Biochemist: Let's begin with the sequences of the target, a META domain-containing protein from Actinomycetota, and of the minibinder.
Target: MRKIVLSVIASAALFLAGCTNPPVQSFEGKWLLTSATDAQGTWADGVVGATLVTIEDDHISGQICNNWGGDIAITGSTVVVGSLYSTKMACDKPDGIMDLEMRFLDDLSLVTSIELVDGTLHLSGGPVDLEFVSDPTS
Starting binder: GERYRFRLTFLKSGKIYKVVLAQNADTGWFDISIFPAGANPDTDPPLQEVVVQSTDAEDSRKAFIRFLEHTYPDDPFILKQIG

Structure prediction before any mutation:
Amino acid sequence: MRKIVLSVIASAALFLAGCTNPPVQSFEGKWLLTSATDAQGTWADGVVGATLVTIEDDHISGQICNNWGGDIAITGSTVVVGSLYSTKMACDKPDGIMDLEMRFLDDLSLVTSIELVDGTLHLSGGPVDLEFVSDPTS
Amino acid sequence: GERYRFRLTFLKSGKIYKVVLAQNADTGWFDISIFPAGANPDTDPPLQEVVVQSTDAEDSRKAFIRFLEHTYPDDPFILKQIG
Repeated sequence: MRKIVLSVIASAALFLAGCTNPPVQSFEGKWLLTSATDAQGTWADGVVGATLVTIEDDHISGQICNNWGGDIAITGSTVVVGSLYSTKMACDKPDGIMDLEMRFLDDLSLVTSIELVDGTLHLSGGPVDLEFVSDPTS
Repeated sequence: GERYRFRLTFLKSGKIYKVVLAQNADTGWFDISIFPAGANPDTDPPLQEVVVQSTDAEDSRKAFIRFLEHTYPDDPFILKQIG
């Protein structure tokens, strides 16, 4: 009496079939910052959940306080981040937002590598590691 | 530091602006200021300011073009150096 074998085989086959081909990596989309580490340590209180980054058309952009952006050239897992532009608004809220924005943009300028691992987008370079998840509202 | 003037013309809306790219003496980066067409950039406040994290004028001009394309995706423009 073996009824359970079919269910286990079918479940395993579905998982293997879903994971067997290397995907063509696409990093385009809207991404929410969940973690940021740099030479000064792990940070992001005050900007986590407020930092939405868009990658589209060889461009990375977002708004913490200011509208910022720049070119992003991706070859495999290698990234070249171009010179970043930013508007020059002043924001009062949340407290410290302008300092955190500057820190984020400085960190982003050091990025040289990009990976998508289990739904987490990693932008990294030197001491910098920025982690994002896909924006659930897009 | 380096200082350059441009005329910015949006082709769909027909809007015209003066633009100044000026190298900040403290950071070496370029501050970019956008003014109404009739403004005197030496005395009048800008409508918009943008900073580019680059010490190279041509690289800063290219980054500003990307800012304009991203900010105004539906209005083609010409950015022409006038000084």
How does the binder sit?

Structural biologist: It uses one strand and one helix. On strand 4, the backbones of the binder's E49 and V51 hydrogen-bond to the target's K88 and S86, and Q53, in the loop just after, does the same with L84. V52 lies against the target's Y85. On helix 1, the side chain of R66 forms a salt bridge with the target's D71 and a hydrogen bond to the backbone of D57, while F67 rests on Y85 and T87. Nearby, D59 hydrogen-bonds to S83 and H70 touches H59. The binder's D31 and E49 both form salt bridges with K88. Structures and effects alike are computed, not measured: each reported effect rests on an interface score from a structure prediction model.

Biochemist: The first variant is Q48N+H70Y, one mutation on strand 4 and one on helix 1. What happens?

Structural biologist: Predicted affinity is essentially unchanged, so the starting design stays the current lead. Residue 48 only grazes the target's T87 before and after. Y70 keeps H70's contact with the target's H59 and adds contact and a hydrogen bond with S61, but that brings no predicted gain.

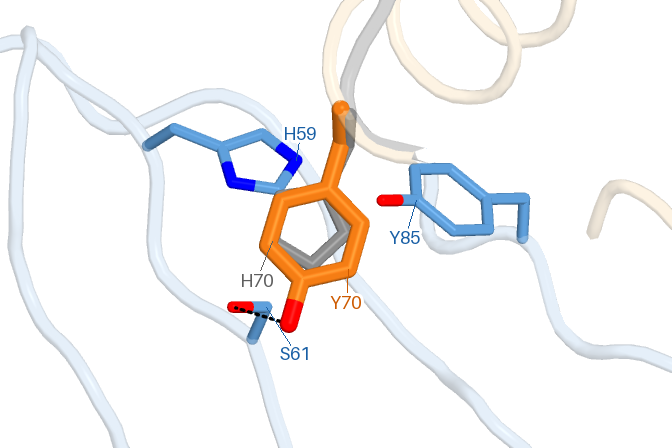
H70Y in close-up, with the old side chain in gray, the new one in orange and the target's H59, S61 and Y85 in blue. Only one of the repeated predictions is pictured each time, with dashes for its possible hydrogen bonds; some don't hold up in repeat predictions, and the text doesn't count them.

Biochemist: Next is F67H, in the middle of helix 1.

Structural biologist: This one is predicted to be harmful, and the current lead stands. F67 lies on the target's Y85 and T87; H67 keeps Y85 but loses T87. E49's salt bridge with K88 disappears too. Histidine is still aromatic but more polar, which may suit this greasy contact less well.

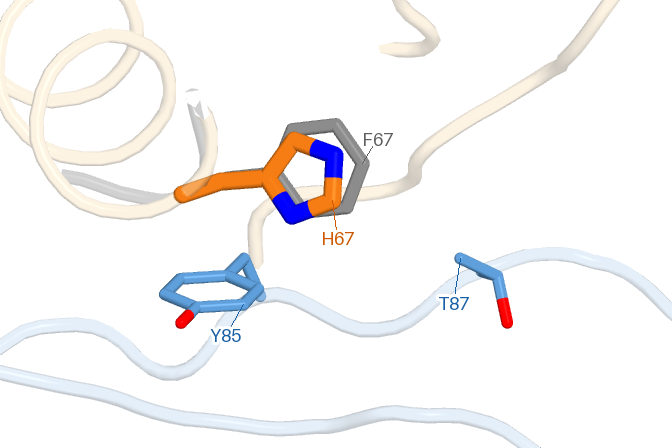
F67H in close-up, with the target's Y85 and T87.

Biochemist: What about V50I+F67L, which pairs strand 4 with helix 1?

Structural biologist: Predicted affinity is much lower, and the pair is dropped. I50 brushes the same target residues as V50, from Y85 to K88, while L67 keeps Y85 and loses T87. The whole binder also shifts, costing V52 its contact with Y85 and R66 its contact with H59. The pair alone can't say which mutation is to blame.

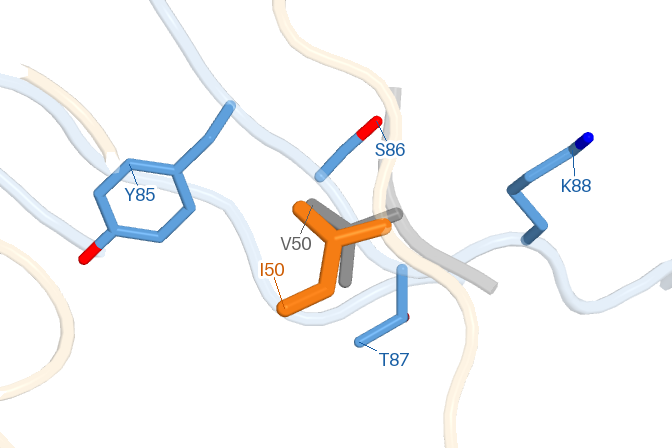
V50I in close-up, with the target's Y85, S86, T87 and K88.

Biochemist: And T71S, further along helix 1?

Structural biologist: It is predicted to be harmless, but offers no reason to replace the current lead. Neither T71 nor S71 has a steady contact with the target, which fits the lack of effect.

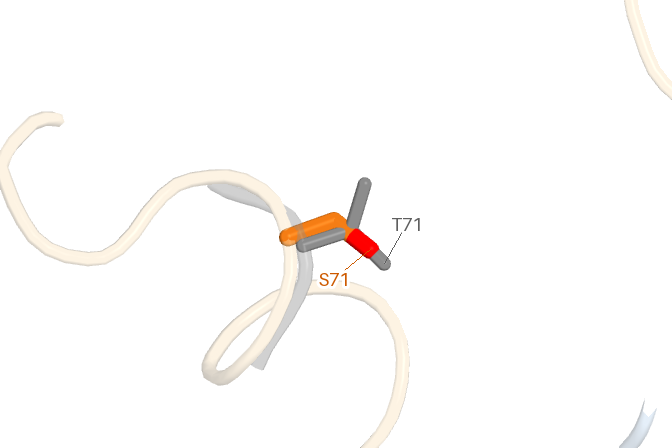
T71S in close-up, where no target residue is close enough to be drawn.

Biochemist: V50L tests strand 4 by itself.

Structural biologist: There is no real change in predicted affinity, and the current lead stays. The longer L50 settles against the target's Y85 and S86, which V50 only skims. Meanwhile, its neighbor V51 loses its side-chain contact with S86, so the gain may be offset.

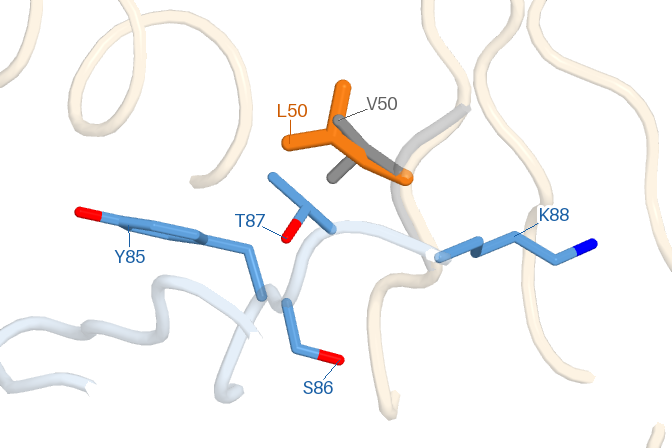
V50L in close-up, with the target's Y85, S86, T87 and K88.

Biochemist: Now A63F, on helix 1.

Structural biologist: Predicted affinity drops sharply, so A63 is kept. That alanine lies close to the target's S83 and Y85 with only light contact. With F63, the model no longer places the binder confidently, so its contacts can't be read. A likely reason is size: a bulky ring may not fit where a methyl group does.

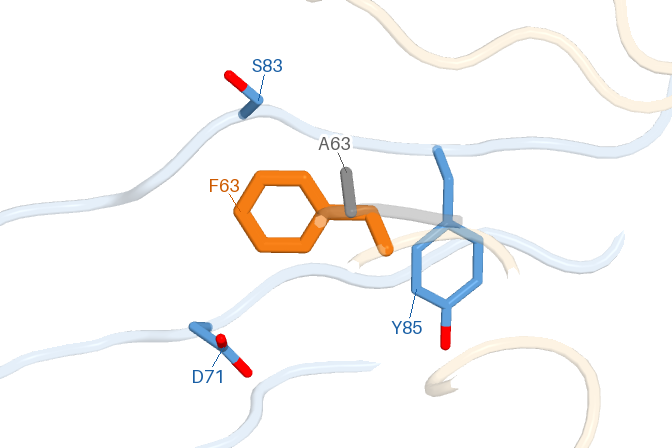
A63F in close-up, with the target's D71, S83 and Y85.

Biochemist: Then there is Q48L+G83N, on strand 4 and at the binder's last residue.

Structural biologist: Predicted affinity is higher, and this variant becomes the current lead. L48 now lies against the target's T87, which Q48 only grazed; a greasier side chain plausibly helps there. Residue 83 has no steady target contact either way, and E49 loses its salt bridge with K88. Since the mutations come together, the credit can't be divided.

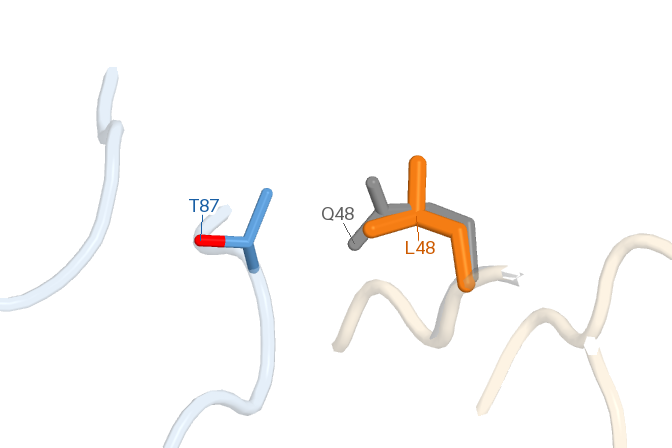
Q48L in close-up, with the target's T87.

Biochemist: On that new lead, F67W puts a larger aromatic on helix 1.

Structural biologist: It is predicted to be strongly harmful, so F67 remains. Strikingly, W67 still touches both Y85 and T87 on the target, so the contact list doesn't explain the loss. Tryptophan's extra bulk is a possible cause.

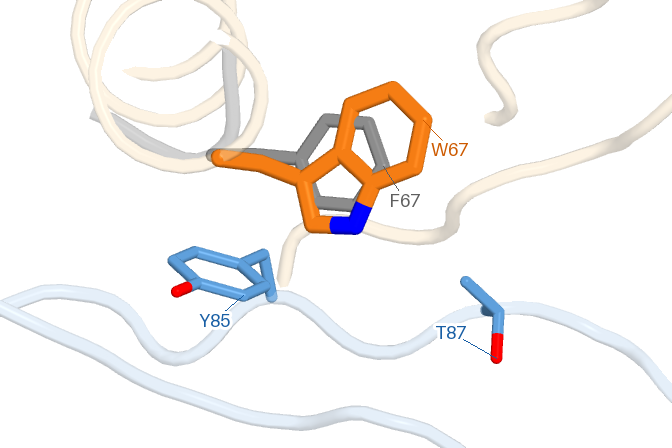
F67W in close-up, with the target's Y85 and T87.

Biochemist: R66P is next door on the same helix.

Structural biologist: Predicted affinity is lower, and the current lead keeps its arginine. R66 pairs with the target's D71, hydrogen-bonds to the backbone of D57 and touches H59. P66 retains only a contact with D71, and F67 loses T87. Proline has no charge to offer D71, which probably accounts for part of the loss.

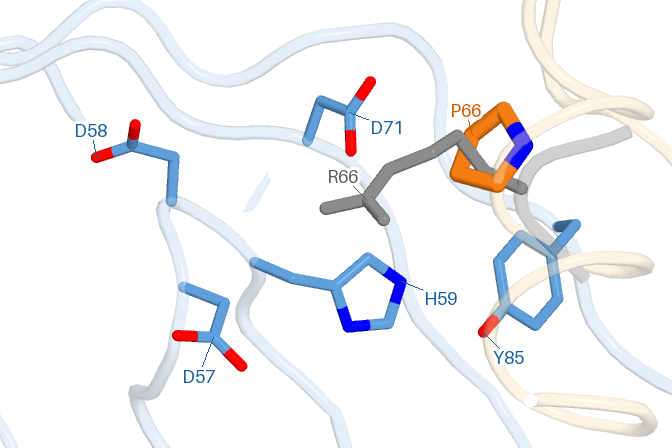
R66P in close-up, with the target's D57, D58, H59, D71 and Y85.

Biochemist: L48D returns to strand 4, at a position already changed in the lead.

Structural biologist: The mutation is predicted to be harmful, and L48 stays. L48 leans on the target's T87; D48 has no steady contact with the target at all. A short, charged side chain is probably a poor replacement for a greasy one here.

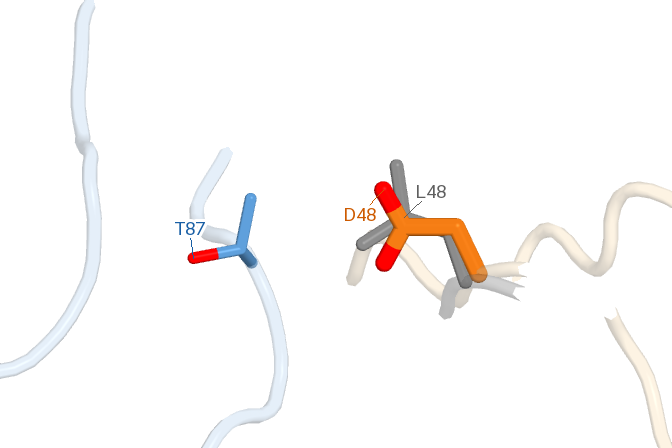
L48D in close-up, with the target's T87.

Biochemist: How does Q53V+D59E do, with one mutation in the loop after strand 4 and one on helix 1?

Structural biologist: Worse than the current lead in predicted affinity, so neither mutation is kept. V53 keeps the backbone hydrogen bond with the target's L84 and adds side-chain contact. E59, though, loses D59's hydrogen bond to S83. R66 also loses its bond to D57's backbone and its contact with H59. New contacts appear elsewhere, including W29 with D106, without making up for this. The two mutations aren't separated.

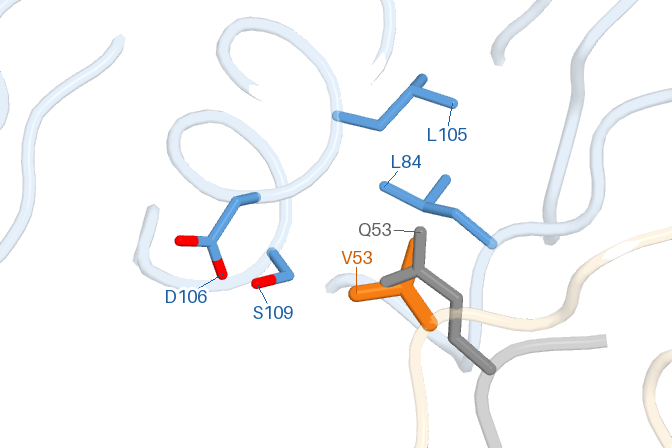
Q53V in close-up, with the target's L84, L105, D106 and S109.

Biochemist: F67L now comes without a partner.

Structural biologist: Predicted affinity is far lower, and the current lead is unchanged. L67 stays on the target's Y85 but loses T87, and V51 loses its contact with S86. So leucine at 67 is predicted to be costly even by itself. It is greasy but not aromatic, which may be what matters.

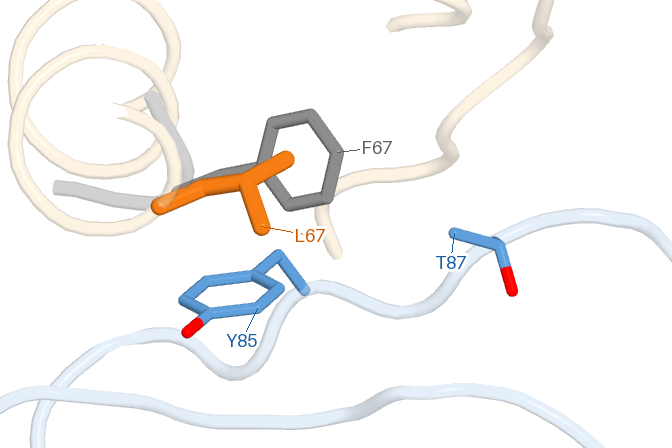
F67L in close-up, with the target's Y85 and T87.

Biochemist: L48A+D59L trims strand 4 and removes a charge from helix 1.

Structural biologist: The pair is predicted to be harmless, though it doesn't displace the current lead. A48 gives up the contact with the target's T87, and L59 gives up the hydrogen bond to S83, keeping only a light touch. Neither loss shows up in the outcome; one mutation could be masking the other.

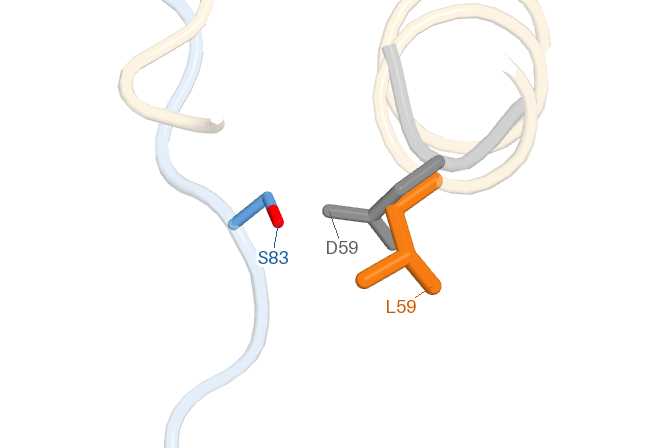
D59L in close-up, with the target's S83.

Biochemist: R66E reverses the charge on helix 1.

Structural biologist: A large drop in predicted affinity follows, and R66 stays. The arginine's salt bridge with the target's D71 is replaced by a glutamate beside that same aspartate, and the hydrogen bond to D57's backbone is gone. Repulsion between like charges is the likely reason.

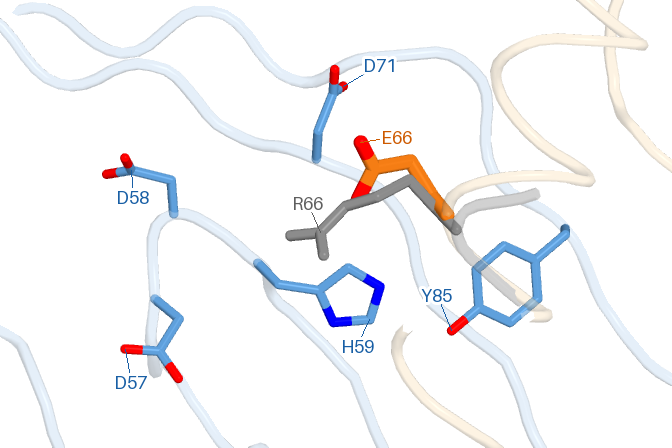
R66E in close-up, with the target's D57, D58, H59, D71 and Y85.

Biochemist: And V51M+D59Y, on strand 4 and helix 1?

Structural biologist: Together they are predicted to be harmful, so the current lead holds. M51 keeps its backbone hydrogen bond with the target's S86 and its contact with K88, but its side chain no longer touches S86. Y59 loses the hydrogen bond to S83. Which change matters more is unknown.

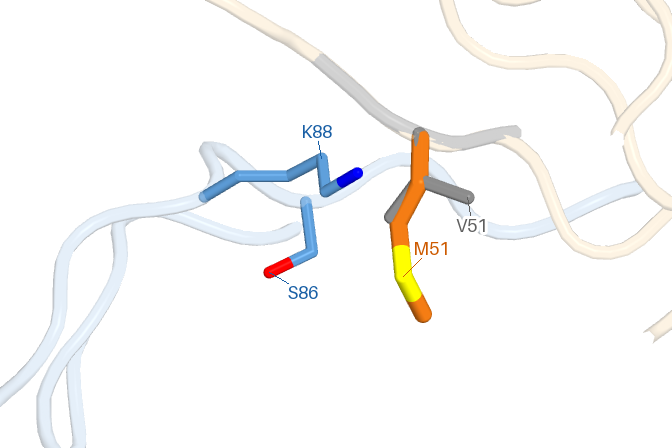
V51M in close-up, with the target's S86 and K88.

Biochemist: Last, K80E, on strand 5.

Structural biologist: Predicted affinity is higher, and this variant takes over as the current lead. Neither K80 nor E80 has a steady contact with the target, so the contacts don't explain the gain.

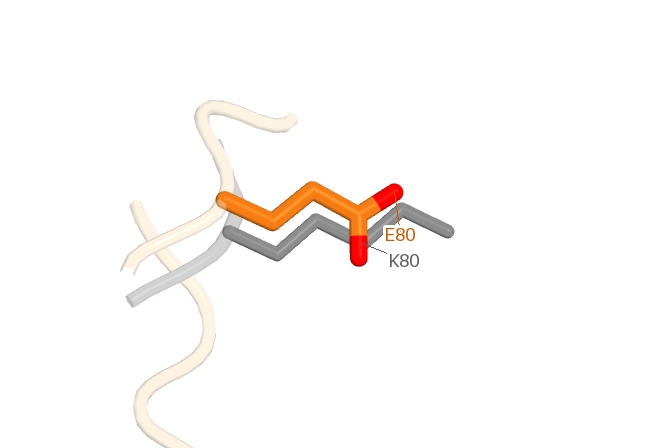
K80E in close-up, where no target residue is close enough to be drawn.

Biochemist: So which design finishes as the overall best?

Structural biologist: The one carrying Q48L+G83N+K80E, whose predicted affinity is far higher than the starting design's. Whether it really binds is unknown.
Final binder: GERYRFRLTFLKSGKIYKVVLAQNADTGWFDISIFPAGANPDTDPPLLEVVVQSTDAEDSRKAFIRFLEHTYPDDPFILEQIN

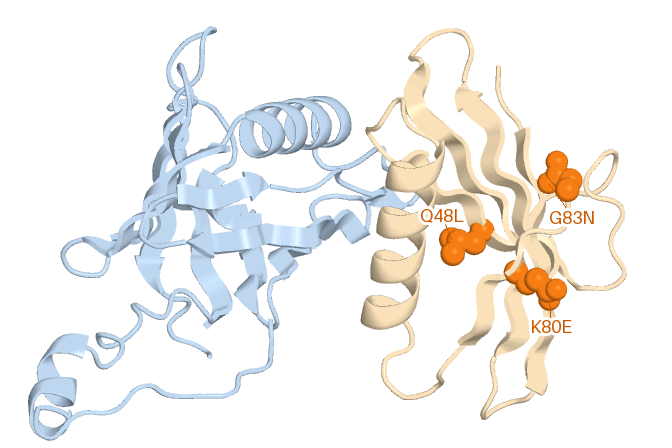
The whole final complex, with the target in pale blue, the binder in pale orange and the side chains that differ from the start as orange spheres.

Biochemist: What does this target want from a binder?

Structural biologist: The predictions favor two anchors on the helix. Position 66 wants a positive charge to meet the target's D71; proline and glutamate both lose out. Position 67 wants phenylalanine against Y85 and T87, since histidine, leucine and tryptophan all fare worse. Position 63 should stay small, on the evidence of one bulky replacement.

On strand 4, the backbone hydrogen bonds to S86 and K88, and the one from Q53 to L84, run through the final design. Position 50 tolerates leucine. At 48, leucine is favored over aspartate, but its share of the earlier gain is unproven, and alanine does no predicted harm when paired with D59L.

D59's hydrogen bond to S83 looks less essential: losing it accompanies both harmless and harmful pairs. At 70, tyrosine appears tolerated, though it was only tried alongside Q48N. And K80E is a reminder that a predicted gain can come from outside the interface, without a contact to explain it. Above all, avoid a negative charge facing D71, and avoid disturbing F67.